Side chain choices in a minibinder for a DUF4157 protein

The target is a DUF4157 domain-containing protein from Methylotenera: MAVERPLTQTEQQLFSPYFKAHTLKIVRIIEGYVPFWLFQRMSGVVVGHRIYLRVPLKPLHADLLYSAANIELLAHELTHVEQYLSGMTILKYLWASRCGYQNNPYEIEAYAKGAMVRAAYL

The starting design is a minibinder of 93 residues: SENLKALKENYEEAAAKLSPEMQEELRIAYERAIAAGLSEKNLAKLVKDYKILKFITKDMIKNNAKTEEDKAEAYAIRGSTFIFLIDQAIEAN

Co-folded model of the target and the binder:
């Protein structure tokens, strides 16, 4: 298994206006390992409180020099963590996806929040 | 136990529809679940969750799969999600 890490203090500060403190405290980032069921167009996947990323986000550790896309991605994935904390399960997620990924209300919410957080930092 | 027997049957059923690579990943997860010695409560939940997973993926095959590739995708989703459920059960234990 790849090594997991908590959010850095900088990351927690960056996302604190948008997510509950509990979410930011418990979330774990796993870089460089992505479960094989992640499809090639997805940059990451969320499993409970763990965010698995195909590409490391090491610039986020130093300051706010991350690309707007990386901020949007993390906000999207953090939204899924909060959905799990609020009772979403992988089974509920799969059921919601039965009519297509783009129609899944969990994904619609996550994209909307990702876009909002990115816009606040542009 | 009856739930251990069911877990084994669920593993064999899911594995039968998978590529060799995915079969190996699921086998590793199954062996970890056995080694972890899941509580009867966590084992029962895992068995129940697989029934729900089977229903969802069966619905995908029946109502949304247009090709054999689509069917294989649904079985792959079943296998990979089963691995996830197993890992969750071990963590809860």

Nothing here was measured in an experiment; all structures and binding effects are computational predictions.

Leu53, on the binder's third helix, rests against the target's Leu91. What happens when L53R puts an arginine there? Predicted affinity falls sharply. The variant has no reliable modelled position on the target, so its contacts cannot be read. A likely reason is that a charged group is costly to bury against a leucine. The starting design remains the running best.

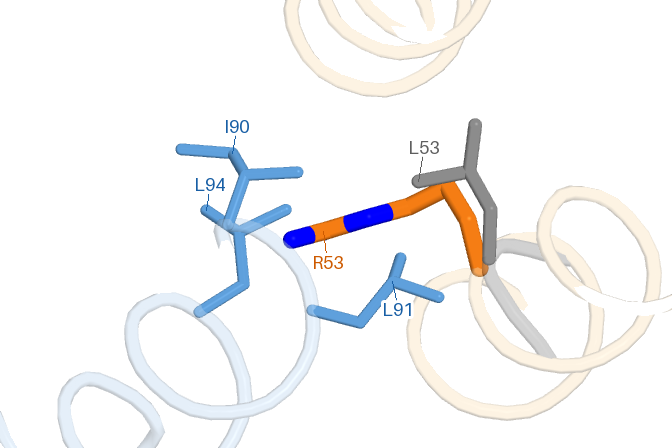
L53R is laid onto the earlier design's pose, with the old side chain gray, the new one orange, and target residues Ile90, Leu91 and Leu94 blue. Each close-up shows one of several predicted models, with close polar atoms joined by dashes; the text goes by what most predictions agree on, which may be fewer bonds.

How does L53H fare, offering histidine to that same target Leu91? Predicted binding is again much weaker, and the placement of the binder is uncertain. Histidine is usually neutral, but its flat, polar ring is probably a poor replacement for leucine's hydrocarbon.

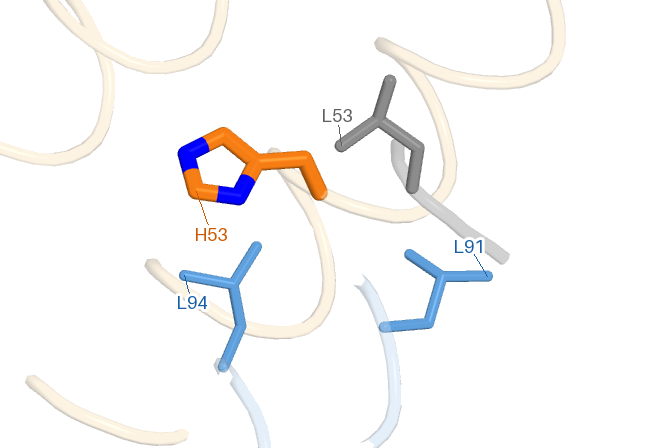
L53H is shown with target residues Leu91 and Leu94.

The binder's Asp49, a turn earlier on the helix, also touches target Leu91. What if both neighbours change, in D49T+L53F? The pair brings a large fall in predicted affinity and leaves no dependable binding geometry. Phenylalanine is hydrophobic, so shape may matter at position 53 as well, though its effect cannot be separated from the threonine's.

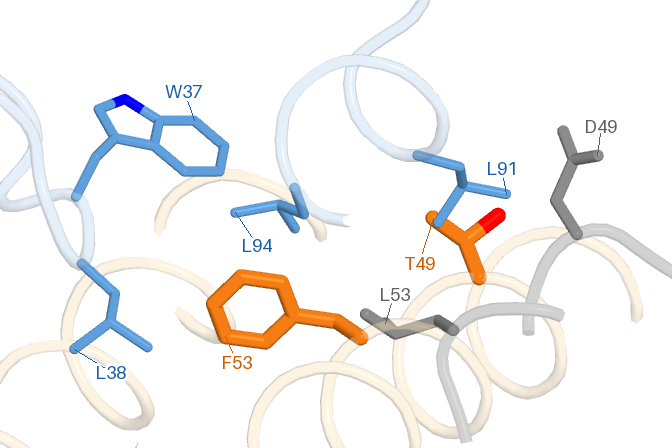
D49T+L53F appears beside target residues Trp37, Leu38, Leu91 and Leu94.

Further along the third helix, Ile56 meets the target's Leu91, Leu94 and Trp95. What does its isomer do, in I56L? Predicted binding is weaker, with no trustworthy arrangement of the complex. The two side chains differ only in where they branch, which suggests that the fit here depends on isoleucine's shape.

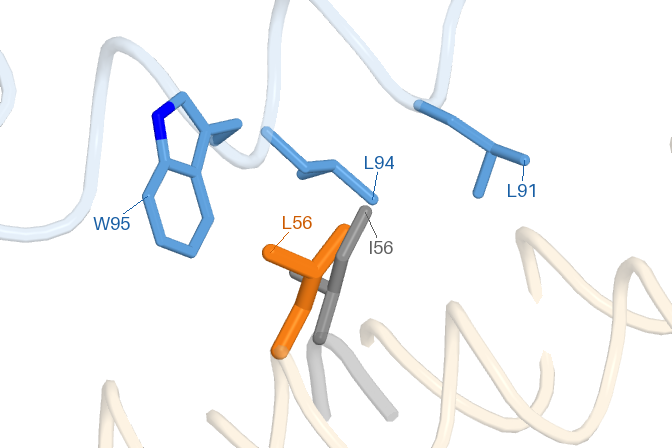
I56L is drawn among target residues Leu91, Leu94 and Trp95.

And what of L53E, which trades the binder leucine beside target Leu91 for a negative charge? Predicted affinity falls, and again the binder cannot be placed with confidence. With arginine, histidine and glutamate all losing ground, the simplest inference is that this position needs a nonpolar side chain.

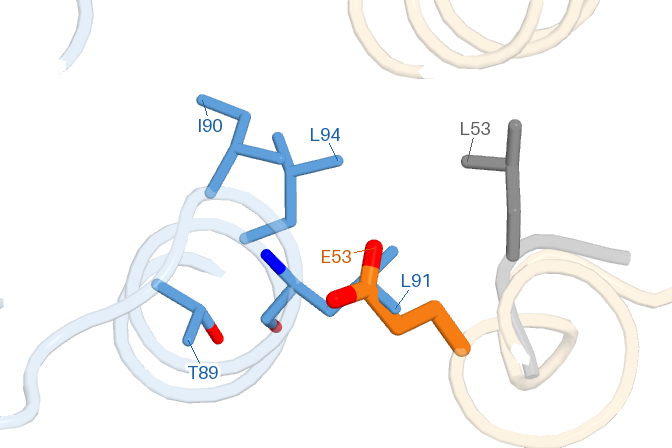
L53E is overlaid on the earlier design's pose, near target residues Thr89, Ile90, Leu91 and Leu94.

On the binder's fourth helix, Phe84 lies against the target's Trp37, Val47 and Ile90. What follows from the smaller side chain of F84I? Predicted affinity rises greatly, and this variant becomes the running best. Ile84 keeps the same partners, while binder Met22 comes into contact with target Trp37. The compact isoleucine may fit this hydrophobic patch more easily than the ring, letting nearby parts of the binder settle in.

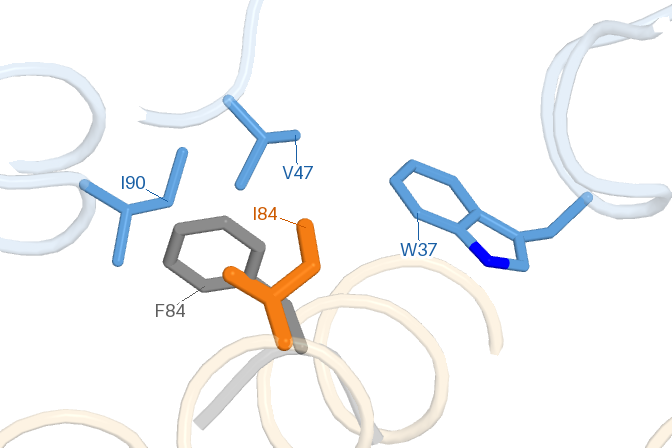
F84I is shown with target residues Trp37, Val47 and Ile90.

With F84I carried forward, Glu73 on the fourth helix has no consistent contact with the target. Does shortening it through E73D matter? Predicted binding is about the same, and the substitution is not kept. Asp73 has no regular partner either, so preserving the charge here probably changes little.

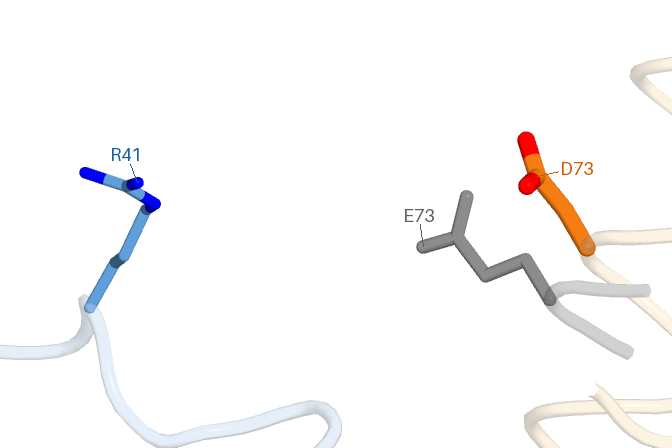
E73D is drawn with the target's Arg41.

Binder Asp49 still lies against target Leu91. What comes of making it hydrophobic with D49I? Predicted affinity falls steeply, so the aspartate stays. No reliable complex emerges, and the contacts do not explain the loss, since isoleucine would ordinarily suit a leucine neighbour.

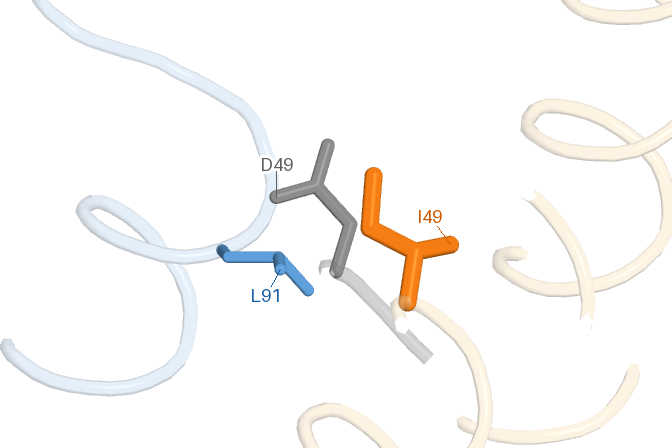
D49I appears next to the target's Leu91.

Phe55, on the third helix, leans on the target's Trp95. How does the design respond when F55L removes its ring? Predicted affinity holds roughly level, and the running best is unchanged. Leu55 makes no lasting contact with the target, which suggests that the aromatic pairing contributes little.

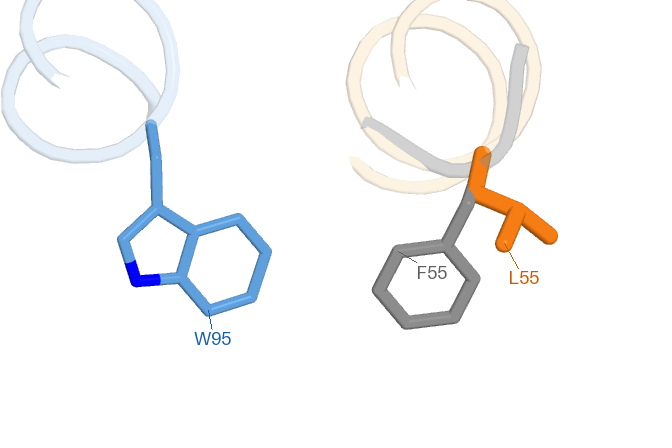
F55L is shown with the target's Trp95.

A turn further on, binder Asp59 only grazes the target's Trp95 and Arg98. What should we expect from D59V? Predicted binding is stronger, and D59V joins F84I in the running best. Val59 sits against both target residues, and binder Asn63 gains a hydrogen bond to the backbone of Arg98. An acid may seem the natural partner for arginine, but the tryptophan ring and arginine's hydrocarbon stem offer a surface that valine probably covers better.

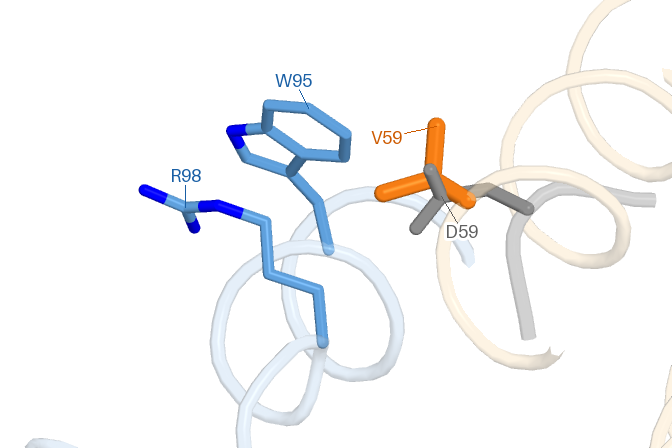
D59V is drawn alongside target residues Trp95 and Arg98.

Next door, binder Met60 just brushes target Arg98. What does a tyrosine do there, in M60Y? There is no appreciable change in predicted affinity, so methionine stays. Tyr60 does press against Arg98, but binder Ile77 loses its contact with target Leu94, and the two changes may offset each other.

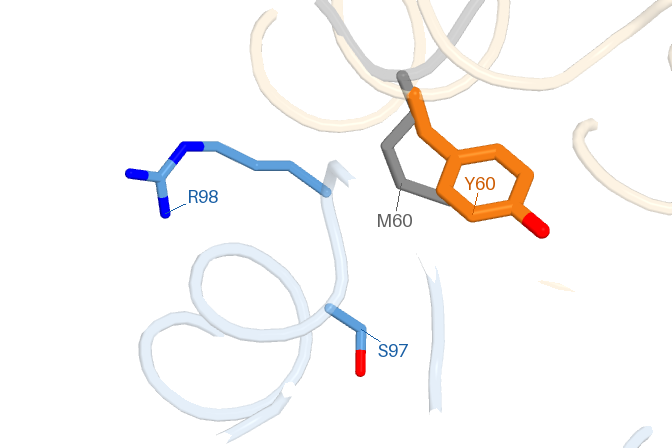
M60Y appears with target residues Ser97 and Arg98.

This round returns to binder Asp49 and its neighbour, target Leu91. How does D49L fare? Predicted binding is essentially unchanged, and the substitution is set aside. Leu49 keeps the Leu91 contact, binder Met22 reaches target Phe36, and binder Ser80 forms a hydrogen bond to the backbone of target Trp37. The charge at position 49 therefore seems dispensable. Branching close to the backbone, shared by isoleucine and threonine, may have been the earlier difficulty, although those variants differ elsewhere too.

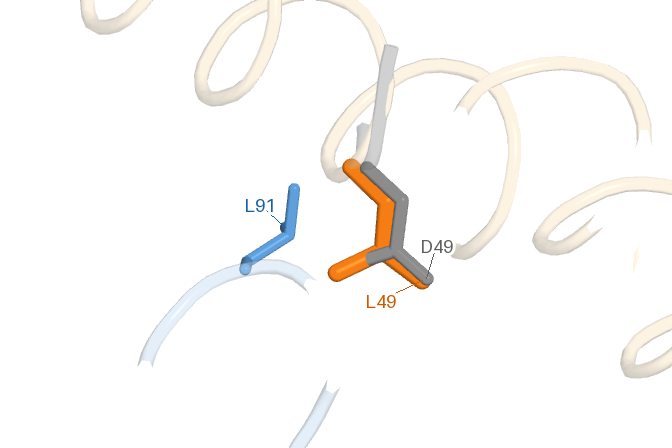
D49L is shown beside the target's Leu91.

Ile52 on the third helix touches target Leu91, while Ile84 on the fourth now meets target Phe36, Val47 and Ile90. What if both become leucine, in I52L+I84L? Predicted affinity stays about where it was, and both isoleucines are retained. Leu52 still touches Leu91, and Leu84 contacts the target's Trp37, Leu38, Val47 and Ile90. Binder Ile77 picks up target Phe39 as binder Thr81 loses target Ile90. The hydrophobic packing appears to rearrange without net benefit.

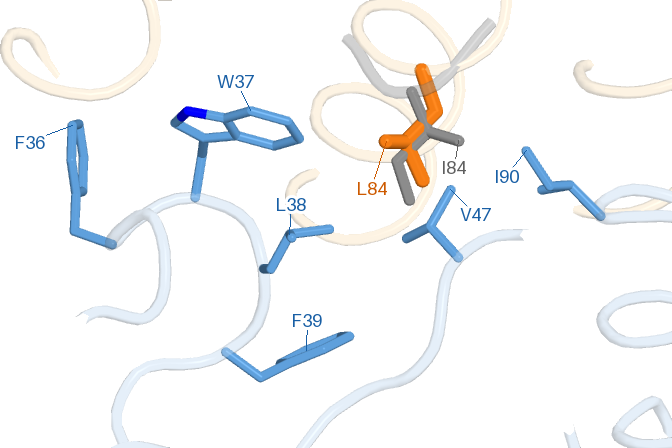
I84L is drawn among target residues Phe36, Trp37, Leu38, Phe39, Val47 and Ile90.

Binder Ile83 rests on the target's Phe36. What does I83P do, placing a proline in the fourth helix? Predicted binding hardly moves, and the running best stands. Pro83 has no stable target contact, so the Phe36 interaction seems to count for little. Proline usually strains a helix, and the contacts do not show why it is tolerated here.

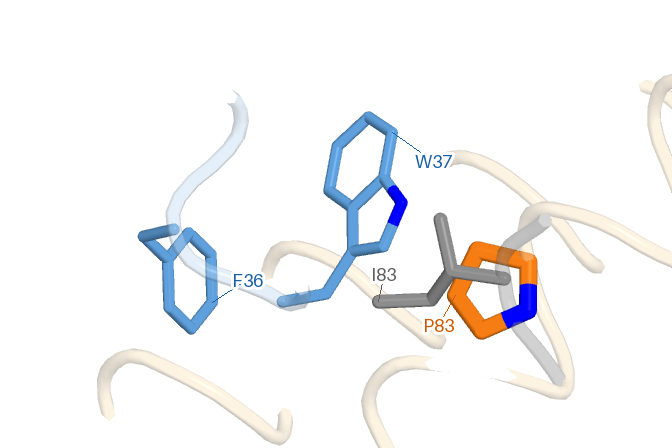
I83P appears with target residues Phe36 and Trp37.

One turn along, binder Asp87 makes only glancing contact with target Phe36. What is the effect of an aromatic ring, through D87Y? Predicted affinity is much the same, and aspartate stays. Tyr87 lies against target Trp37, whose backbone gains a hydrogen bond with binder Ser80. Added contact at what is probably the rim of the interface seems to bring little.

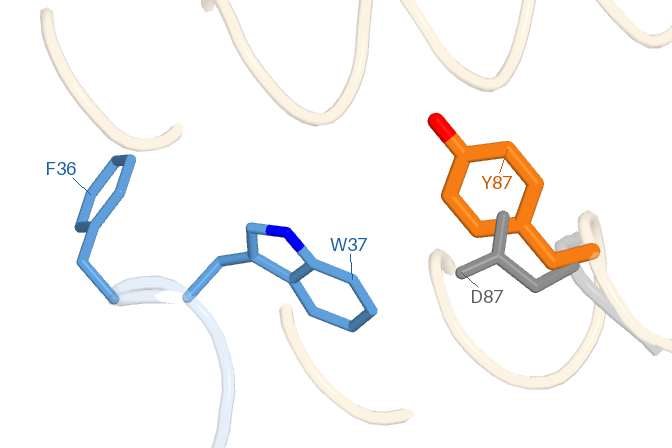
D87Y is shown near target residues Phe36 and Trp37.

Suppose binder Ile83, against target Phe36, takes on a charge instead: what does I83R do? Predicted binding is about as strong as before, so the substitution is not carried forward. Arg83 still contacts Phe36, perhaps through its stem while the charged tip stays in water. Together with the proline result, this points to a permissive position.

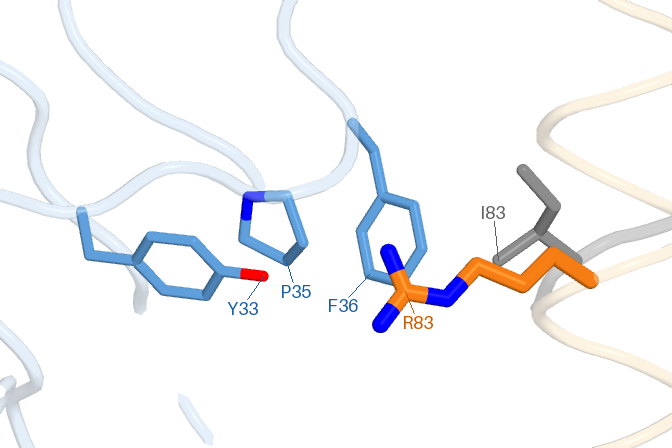
I83R is drawn with target residues Tyr33, Pro35 and Phe36.

Ala29, on the binder's second helix, has no regular target partner, while Thr81 on the fourth touches the target's Ile90 and Leu94. What happens when one grows and the other shrinks, in A29H+T81A? Predicted affinity rises, and both substitutions enter the running best. His29 lightly brushes target Trp37, Ala81 only skims target Phe39, Ile90 and Leu94, and binder Ser80 gains the hydrogen bond to the Trp37 backbone. Alanine favors helices and may relieve crowding, but neither substitution was tried alone, so neither can take the credit. The hydrogen bond is unlikely to be the whole explanation, since it also appears with D49L and D87Y.

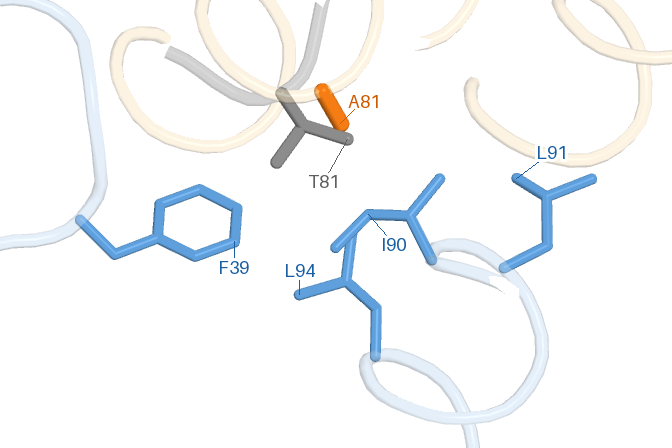
T81A is shown with target residues Phe39, Ile90, Leu91 and Leu94.

The best design overall carries A29H+D59V+T81A+F84I. Its predicted binding is much stronger than that of the start, and its interface is modelled with confidence.

Its sequence is: SENLKALKENYEEAAAKLSPEMQEELRIHYERAIAAGLSEKNLAKLVKDYKILKFITKVMIKNNAKTEEDKAEAYAIRGSAFIILIDQAIEAN

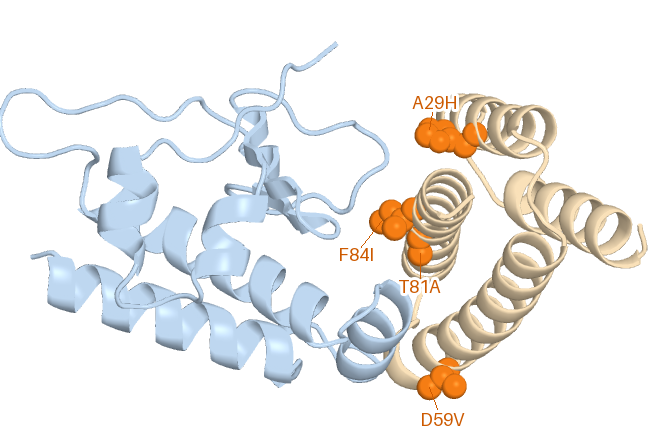
The whole final complex has the target in pale blue and the binder in pale orange, with side chains that differ from the start as orange spheres.

What, then, does this target want from a binder? The predictions favor aliphatic side chains of suitable shape on two neighbouring surfaces. Along the target's Leu91, Leu94, Trp95 and Arg98, the binder's third helix does best, among the residues tried, with leucine at 53, isoleucine at 56 and valine at 59. Binder Asn63 and Asn64 add hydrogen bonds to the Arg98 backbone, though neither was varied.

At the target's loop from Phe36 to Phe39, together with Val47 and Ile90, the predictions favor isoleucine over phenylalanine at binder position 84, and leucine does about as well alongside I52L. They also favor His29 and Ala81 as a pair. Binder Glu21, Met22, Glu25, Ile77 and Ser80 line that loop in the model, but their individual importance is untested.

The predictions argue against polar or charged residues at binder position 53, leucine at 56, isoleucine at 49 and the combination D49T+L53F. They are largely indifferent to the substitutions tried at 55, 60, 73, 83 and 87, even those that add contacts. Predicted affinity seems to depend most on how well a few central hydrophobic side chains fit.